The target is a FeoA family protein from an unclassified Hydrogenobaculum.

Target sequence: MRLVEATQDKELKIKGYVVKGHNENPGWKRKLISMGIVPGVSVKILRKDDRNMILKVYNSRISICNCLADKVEVE

Starting nanobody, numbered sequentially along the chain: QVQLQESGGGSVQAGGSLKLSCAASGRSISIDVFGWFRQAPGQDREFVATIRYSGRAYYADSVKGRFTISRDNAKNTGYLQMNSLKPEDTAVYYCAALDADNDDTGVGFDYWGQGTQVTVSS

A model of the two together, with the target as the first chain:
Amino acid sequence: MRLVEATQDKELKIKGYVVKGHNENPGWKRKLISMGIVPGVSVKILRKDDRNMILKVYNSRISICNCLADKVEVE
Amino acid sequence: QVQLQESGGGSVQAGGSLKLSCAASGRSISIDVFGWFRQAPGQDREFVATIRYSGRAYYADSVKGRFTISRDNAKNTGYLQMNSLKPEDTAVYYCAALDADNDDTGVGFDYWGQGTQVTVSS
């Protein structure tokens, strides 16, 4: 399941990245890694709207666009 | 292309300690994340810990407080200190690595080691 489509307020585990399709956001993987969005890590969607979401990653809150969230597979 | 070689596995009694090493080799290697996973017989591969280049670590709940991941960036080597080992920690432990500049990742981590056996007897 893509992170962009996941349920709010549910603990999710990062499974991996999705490369298929457009790589229109250069450096997307480095950006995700720098945010702590790495396979095996647990995250929770705190808020989301049509364009962005706020994630809890460990003890941090981060903002991520839905374009980047669509690069992330969760379970 | 990066090659990962695990070492430090073995057998210990419950309550014992082991330290695993993961040496990365290759030309112009850049390891943005080291990770450790484990797989016990008949089970799926399980996340254990990750450490980013900055030194920031993340742990599975099952190992928090007992395991410590670390890395030596100058040596391109990751480590997993395992203390207070339990029989349920028995598994093949795999080192994994992410390269942020590798765009061809359909399966999570970019590189994997061959695994090292850890056996904890009661």

All structures here are predicted, and every outcome comes from computed assessments of their interfaces rather than from measurement.

## Round 1: A100P

The binder's A100, in CDR3, rests against R30 in a target helix. A100P scores far below the starting design, which remains the incumbent. The variant cannot be placed reliably on the target. Proline restricts the backbone and removes an amide hydrogen, which may disturb the neighbouring binder residues that hold target K29 and R30.

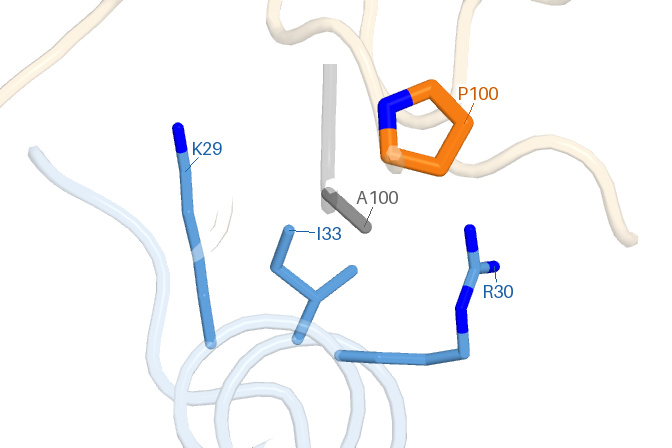
A100P near target K29, R30 and I33, overlaid on the earlier pose, with the old side chain gray, the new one orange and target residues blue. Here and below, any dashes link polar atoms that lie close in one sampled model; some don't hold up in repeat predictions, and the text doesn't count them.

## Round 2: D110L

D110, in the binder's CDR3, forms a salt bridge with target K29. Replacing it with leucine is predicted to be severely damaging, and the incumbent stands. No dependable pose emerges. Leucine is similar in size but uncharged, so the lysine's loss of its acidic partner is the likely cause.

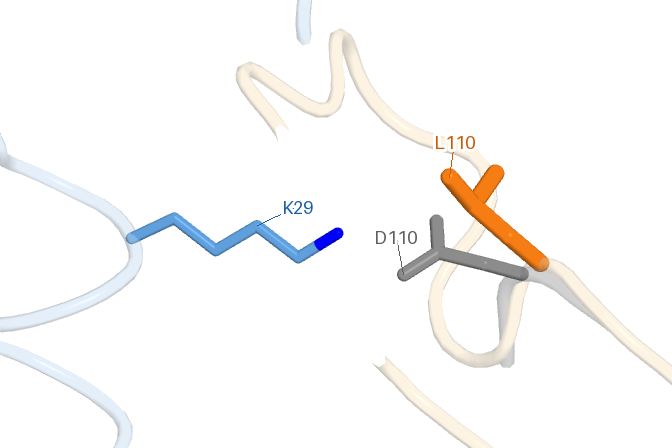
D110L beside target K29, overlaid on the earlier pose.

## Round 3: L98P, N102G and F109N

In CDR3, L98 lies against target Y17 and I33, N102 hydrogen-bonds through its backbone to target K29, and F109 covers target P39. Together, L98P, N102G and F109N score far below the incumbent and are discarded. The binding mode becomes uncertain. Lost hydrophobic surface and altered loop flexibility are both plausible causes, but no single substitution can be blamed.

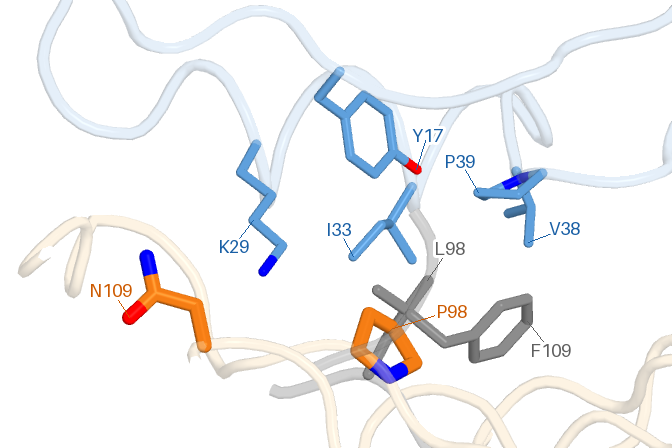
L98P and F109N overlaid on the earlier pose, with target Y17, K29, I33, V38 and P39.

## Round 4: V107Y

The binder's V107, in CDR3, has no consistent partner on the target. V107Y is predicted to be tolerated, without displacing the incumbent. The tyrosine only grazes target Y17 and E73, which suggests that there is room for a ring but little gained from it in this setting.

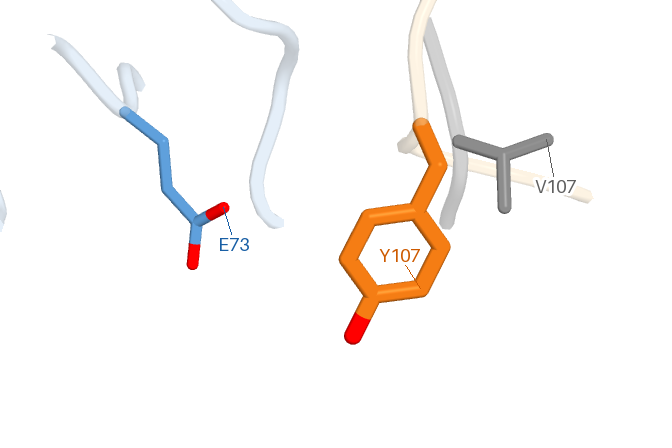
V107Y with target E73.

## Round 5: Y58F, L98N and G108D

The binder's Y58, in CDR2, lies against target V41 and Y58 and hydrogen-bonds to target S42. In CDR3, L98 meets target Y17 and I33, while G108 skims target K15, G16, Y17 and P39. The combination of Y58F, L98N and G108D is predicted to be severely damaging and is dropped. The prediction settles on no trustworthy arrangement. Removing a hydroxyl, making a hydrophobic contact polar and adding charge close to the target could each contribute.

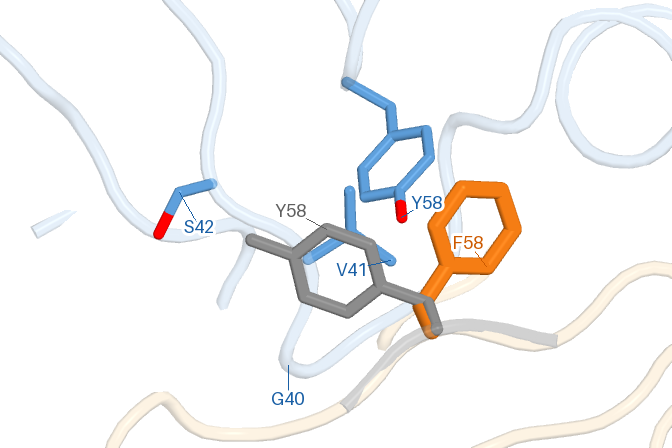
The binder's Y58F overlaid on the earlier pose, with target G40, V41, S42 and Y58.

## Round 6: T105S

T105, in the binder's CDR3, brushes target V19 and K29. T105S scores level with the incumbent and is not adopted. Serine keeps the same faint contacts, so the threonine's methyl group appears to add little.

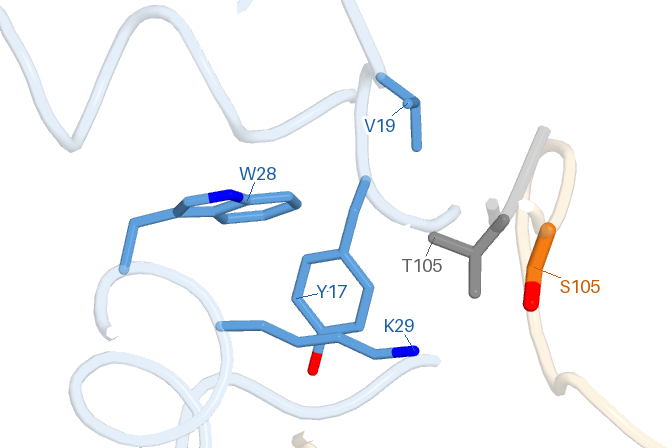
T105S with target Y17, V19, W28 and K29.

## Round 7: G106N

The binder's G106, also in CDR3, makes glancing contact with target Y17. Asparagine here is predicted to be tolerated, leaving the incumbent in place. It approaches target Y17, V18 and V19 but engages none firmly, which probably explains the lack of effect.

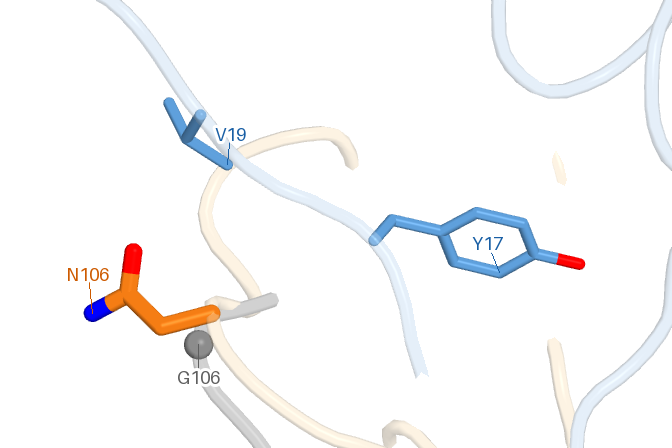
G106N with target Y17 and V19.

## Round 8: F109Y

The ring of F109, in CDR3, sits against P39 in a target loop. F109Y scores above the incumbent and takes its place. Tyrosine preserves the ring contact and adds a hydrogen bond to the backbone of P39. Aromatic faces pair well with proline, and the added hydroxyl probably helps here by securing that pairing.

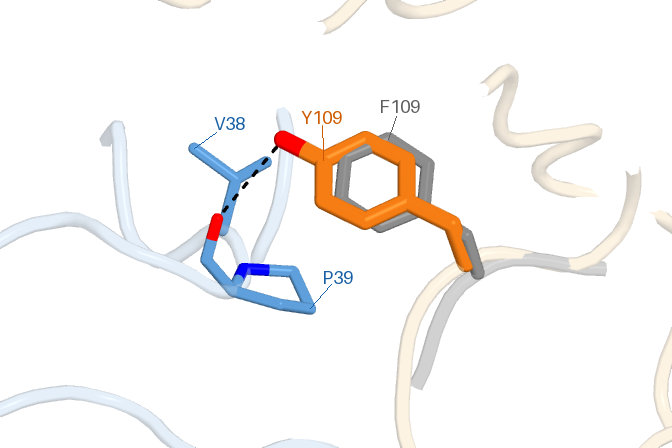
F109Y with target V38 and P39.

## Round 9: R52L, D103T and V107Y

R52, in CDR2, hydrogen-bonds to the backbone of target I33 and S34 and leans on I33 and G36. In CDR3, D103 lightly touches target V19, and V107 now rests on target K15 and G16. R52L, D103T and V107Y together are predicted to be advantageous, and all join Y109 in the new incumbent.

L52 gives up the arginine's hydrogen bonds and only skims target I33, S34 and V38. T103 settles against target W28 and K29, while Y107 hydrogen-bonds to target K15 and E73 and lies along the glutamate. Elsewhere, the binder's R56 gains a hydrogen bond to target S60, and the binder's Y58 meets target G36. The new contacts apparently outweigh the loss, but credit belongs to the set, especially as V107Y alone made no difference in the starting design.

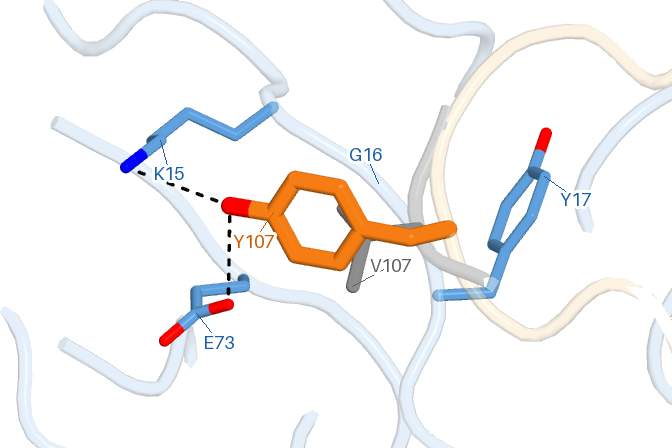
V107Y with target K15, G16, Y17 and E73.

## Round 10: A100P

A100P is tried in the new incumbent, whose A100 still rests on target R30. The variant scores below the incumbent and is set aside. Proline keeps the R30 contact, but binder V33 parts from target I33, R56 from target S60, and T103 from target K29. These scattered losses suggest that a constrained CDR3 shifts the wider fit.

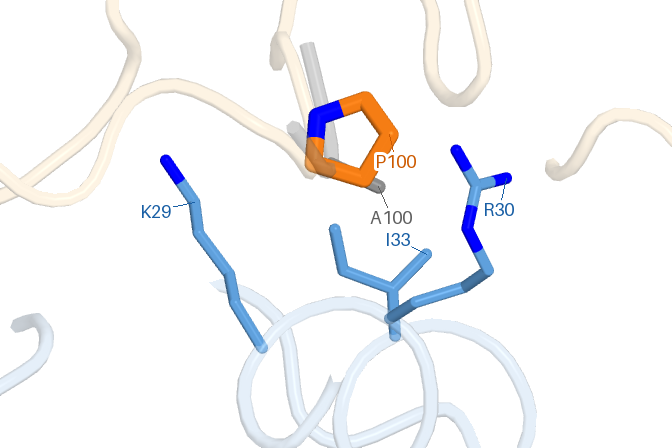
A100P with target K29, R30 and I33.

## Round 11: I29L, A100P and G108T

I29, in the binder's CDR1, has no regular target contact. A100 meets target R30, and G108 skims target K15, G16, Y17 and P39. Combining I29L, A100P and G108T is predicted to be damaging, so the incumbent stays.

L29 remains unengaged, P100 keeps target R30, and T108 presses on target P39. Binder Y107 gains contact with target G16 and a backbone hydrogen bond with target Y17, but binder V33 again loses target I33. Proline is the natural suspect, since it is unfavourable alone, and the other substitutions do not rescue it.

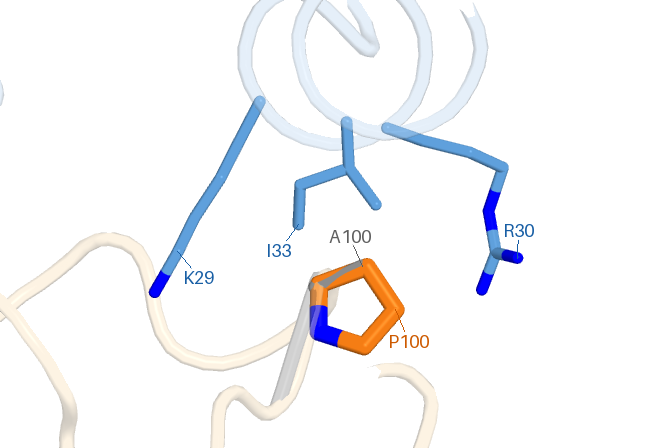
A100P with target K29, R30 and I33.

## Round 12: I29F

I29F puts an aromatic ring at the same unengaged CDR1 position. It scores about even with the incumbent and is not kept. Phenylalanine finds no partner either, so this position seems to matter little for recognition. Binder T103 loses its contact with target K29 at no evident cost.

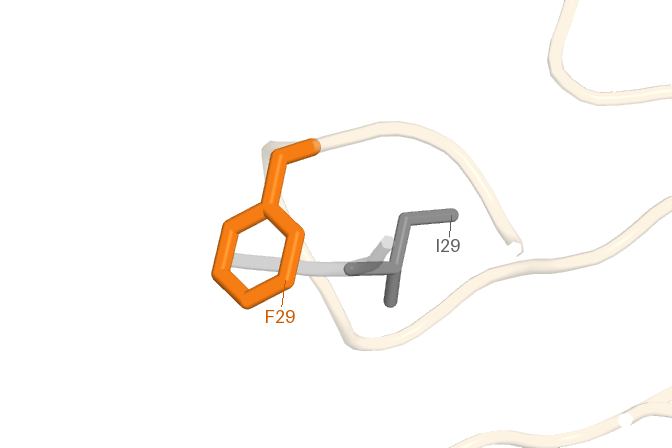
I29F, with no target residue close enough to be drawn.

## Round 13: D99I, A100W and Y109V

In CDR3, the backbone of D99 hydrogen-bonds to target K29, A100 meets target R30, and Y109 both covers and hydrogen-bonds to target P39. With D99I, A100W and Y109V, the design scores far below the incumbent and is rejected.

I99 retains the backbone bond, W100 spreads over target P26 and R30, and V109 touches P39 without a hydrogen bond. The salt bridges from binder D32 and D101 to R30 disappear, as does the contact of T103 with target W28. The bulky tryptophan may crowd the arginine away from its partners, although the substitutions cannot be separated.

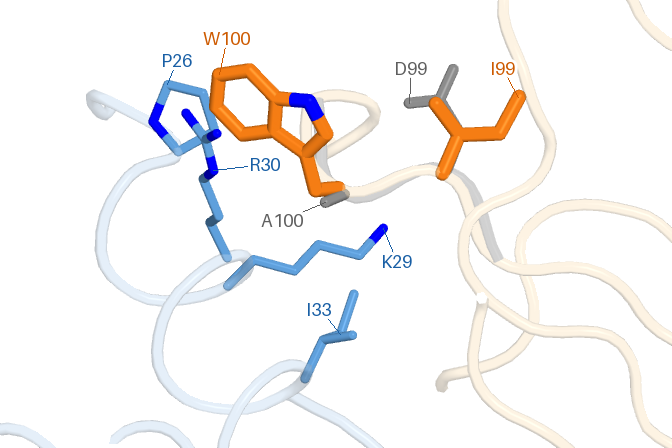
A100W and D99I with target P26, K29, R30 and I33.

## Round 14: L98I

The binder's L98 nestles among target Y17, I33 and V38. L98I is predicted to be tolerated, and the incumbent is retained. Isoleucine contacts target P39 instead. Binder L52 closes on target S34, while Y107 gains target G16 and a backbone hydrogen bond with target Y17. A similar hydrophobic side chain apparently allows an equivalent fit.

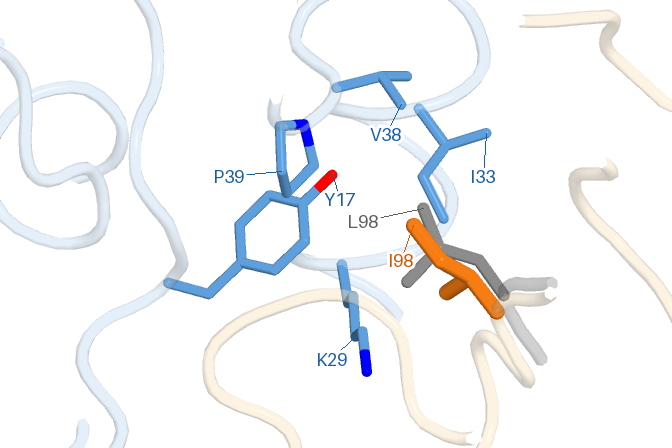
L98I with target Y17, K29, I33, V38 and P39.

## Round 15: Y59H

Y59, in the binder's CDR2, only grazes target Y58. Y59H scores on a par with the incumbent and goes no further. H59 hydrogen-bonds to target Y58 through its own backbone, an interaction that needs no particular side chain and evidently adds little.

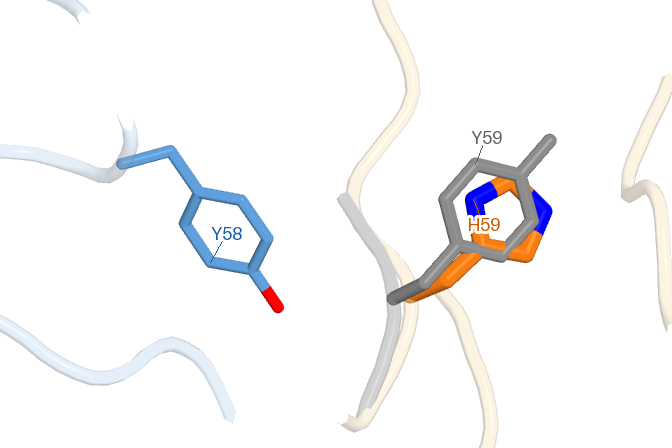
Y59H with target Y58.

## Round 16: Y109F

Y109F removes the hydroxyl from the CDR3 ring that covers and hydrogen-bonds to target P39. The reversal is predicted to be tolerated, though the incumbent keeps its tyrosine. F109 lies against target V38 and P39, and binder Y107 gains target G16 and a backbone hydrogen bond with target Y17. These contacts may offset the lost bond, so the hydroxyl's value in round 8 seems to depend on its surroundings.

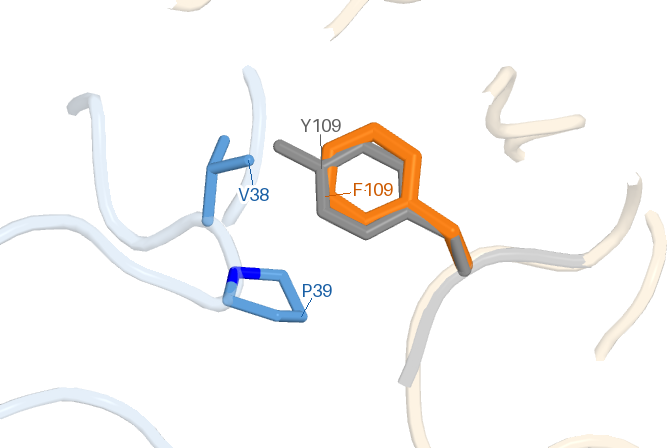
Y109F with target V38 and P39.

## Round 17: Y58E, L98I and D110N

The binder's Y58 lies across target G36, V41, V57 and Y58. Its L98 meets target Y17, I33 and V38, and its D110 pairs with target K29. Y58E, L98I and D110N together are predicted to be severely damaging and are not carried forward.

E58 keeps only target V41 and Y58, I98 shifts to target P39, and N110 loses the salt bridge. Binder R56, D99 and T103 also lose their contacts with target S60, K29 and W28, respectively. Because L98I is tolerated alone, suspicion falls on the charge placed against a largely nonpolar patch and the charge withdrawn from K29.

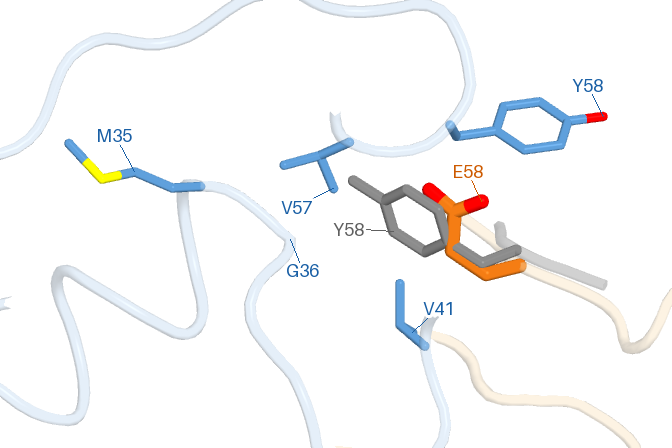
The binder's Y58E with target M35, G36, V41, V57 and Y58.

## Round 18: G106N

G106N returns in the present incumbent, where G106 brushes target Y17 and V19. It scores neither above nor below the incumbent and is left out. N106 forms backbone-to-backbone hydrogen bonds with target Y17 and V18, and binder Y107 does so with Y17. The contacts do not explain why this brings no gain.

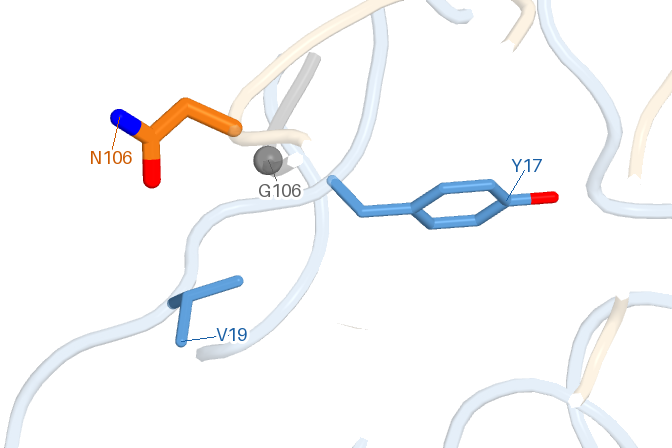
G106N with target Y17 and V19.

## The resulting design

The best design is the incumbent from round 9, carrying R52L, D103T, V107Y and F109Y. It scores far above the starting nanobody, and its interface is predicted with confidence.

Final sequence: QVQLQESGGGSVQAGGSLKLSCAASGRSISIDVFGWFRQAPGQDREFVATILYSGRAYYADSVKGRFTISRDNAKNTGYLQMNSLKPEDTAVYYCAALDADNTDTGYGYDYWGQGTQVTVSS

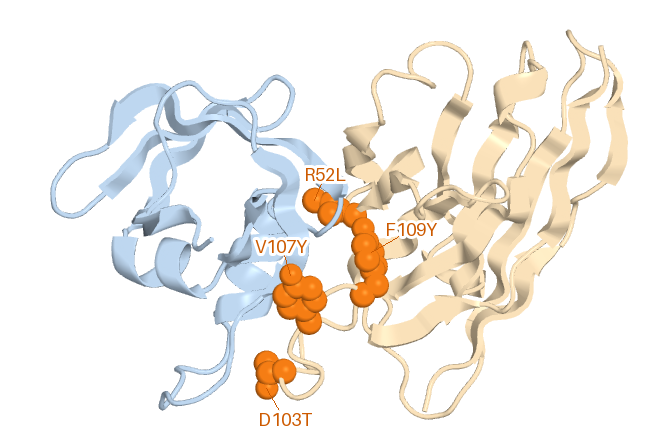
The whole final complex, with the target pale blue, the binder pale orange and the side chains that differ from the start as orange spheres.

## What the target wants

The predictions favor acidic partners for the target's basic helix: binder D110 for K29, and D32 and D101 for R30. The backbones of binder D99 and N102 also hold K29, with a small alanine at position 100 between them.

Around these charges, they favor a hydrophobic leucine or isoleucine at binder position 98, near target Y17, I33, V38 and P39, and an aromatic ring at 109 against P39. Binder Y58 suits the patch around target V41 and Y58, though it is never varied alone. L52, T103 and Y107 are favored as a set, with the threonine against target W28 and the tyrosine reaching target K15 and E73. Binder positions 29, 59, 105 and 106 accept the substitutions tried without benefit.

The clearest things to avoid are proline at binder position 100 and loss of the acid at 110. Combinations that put bulk beside target R30, remove the ring at binder 58 or 109, or make 98 polar also fare badly in the predictions, even when some of them add contacts.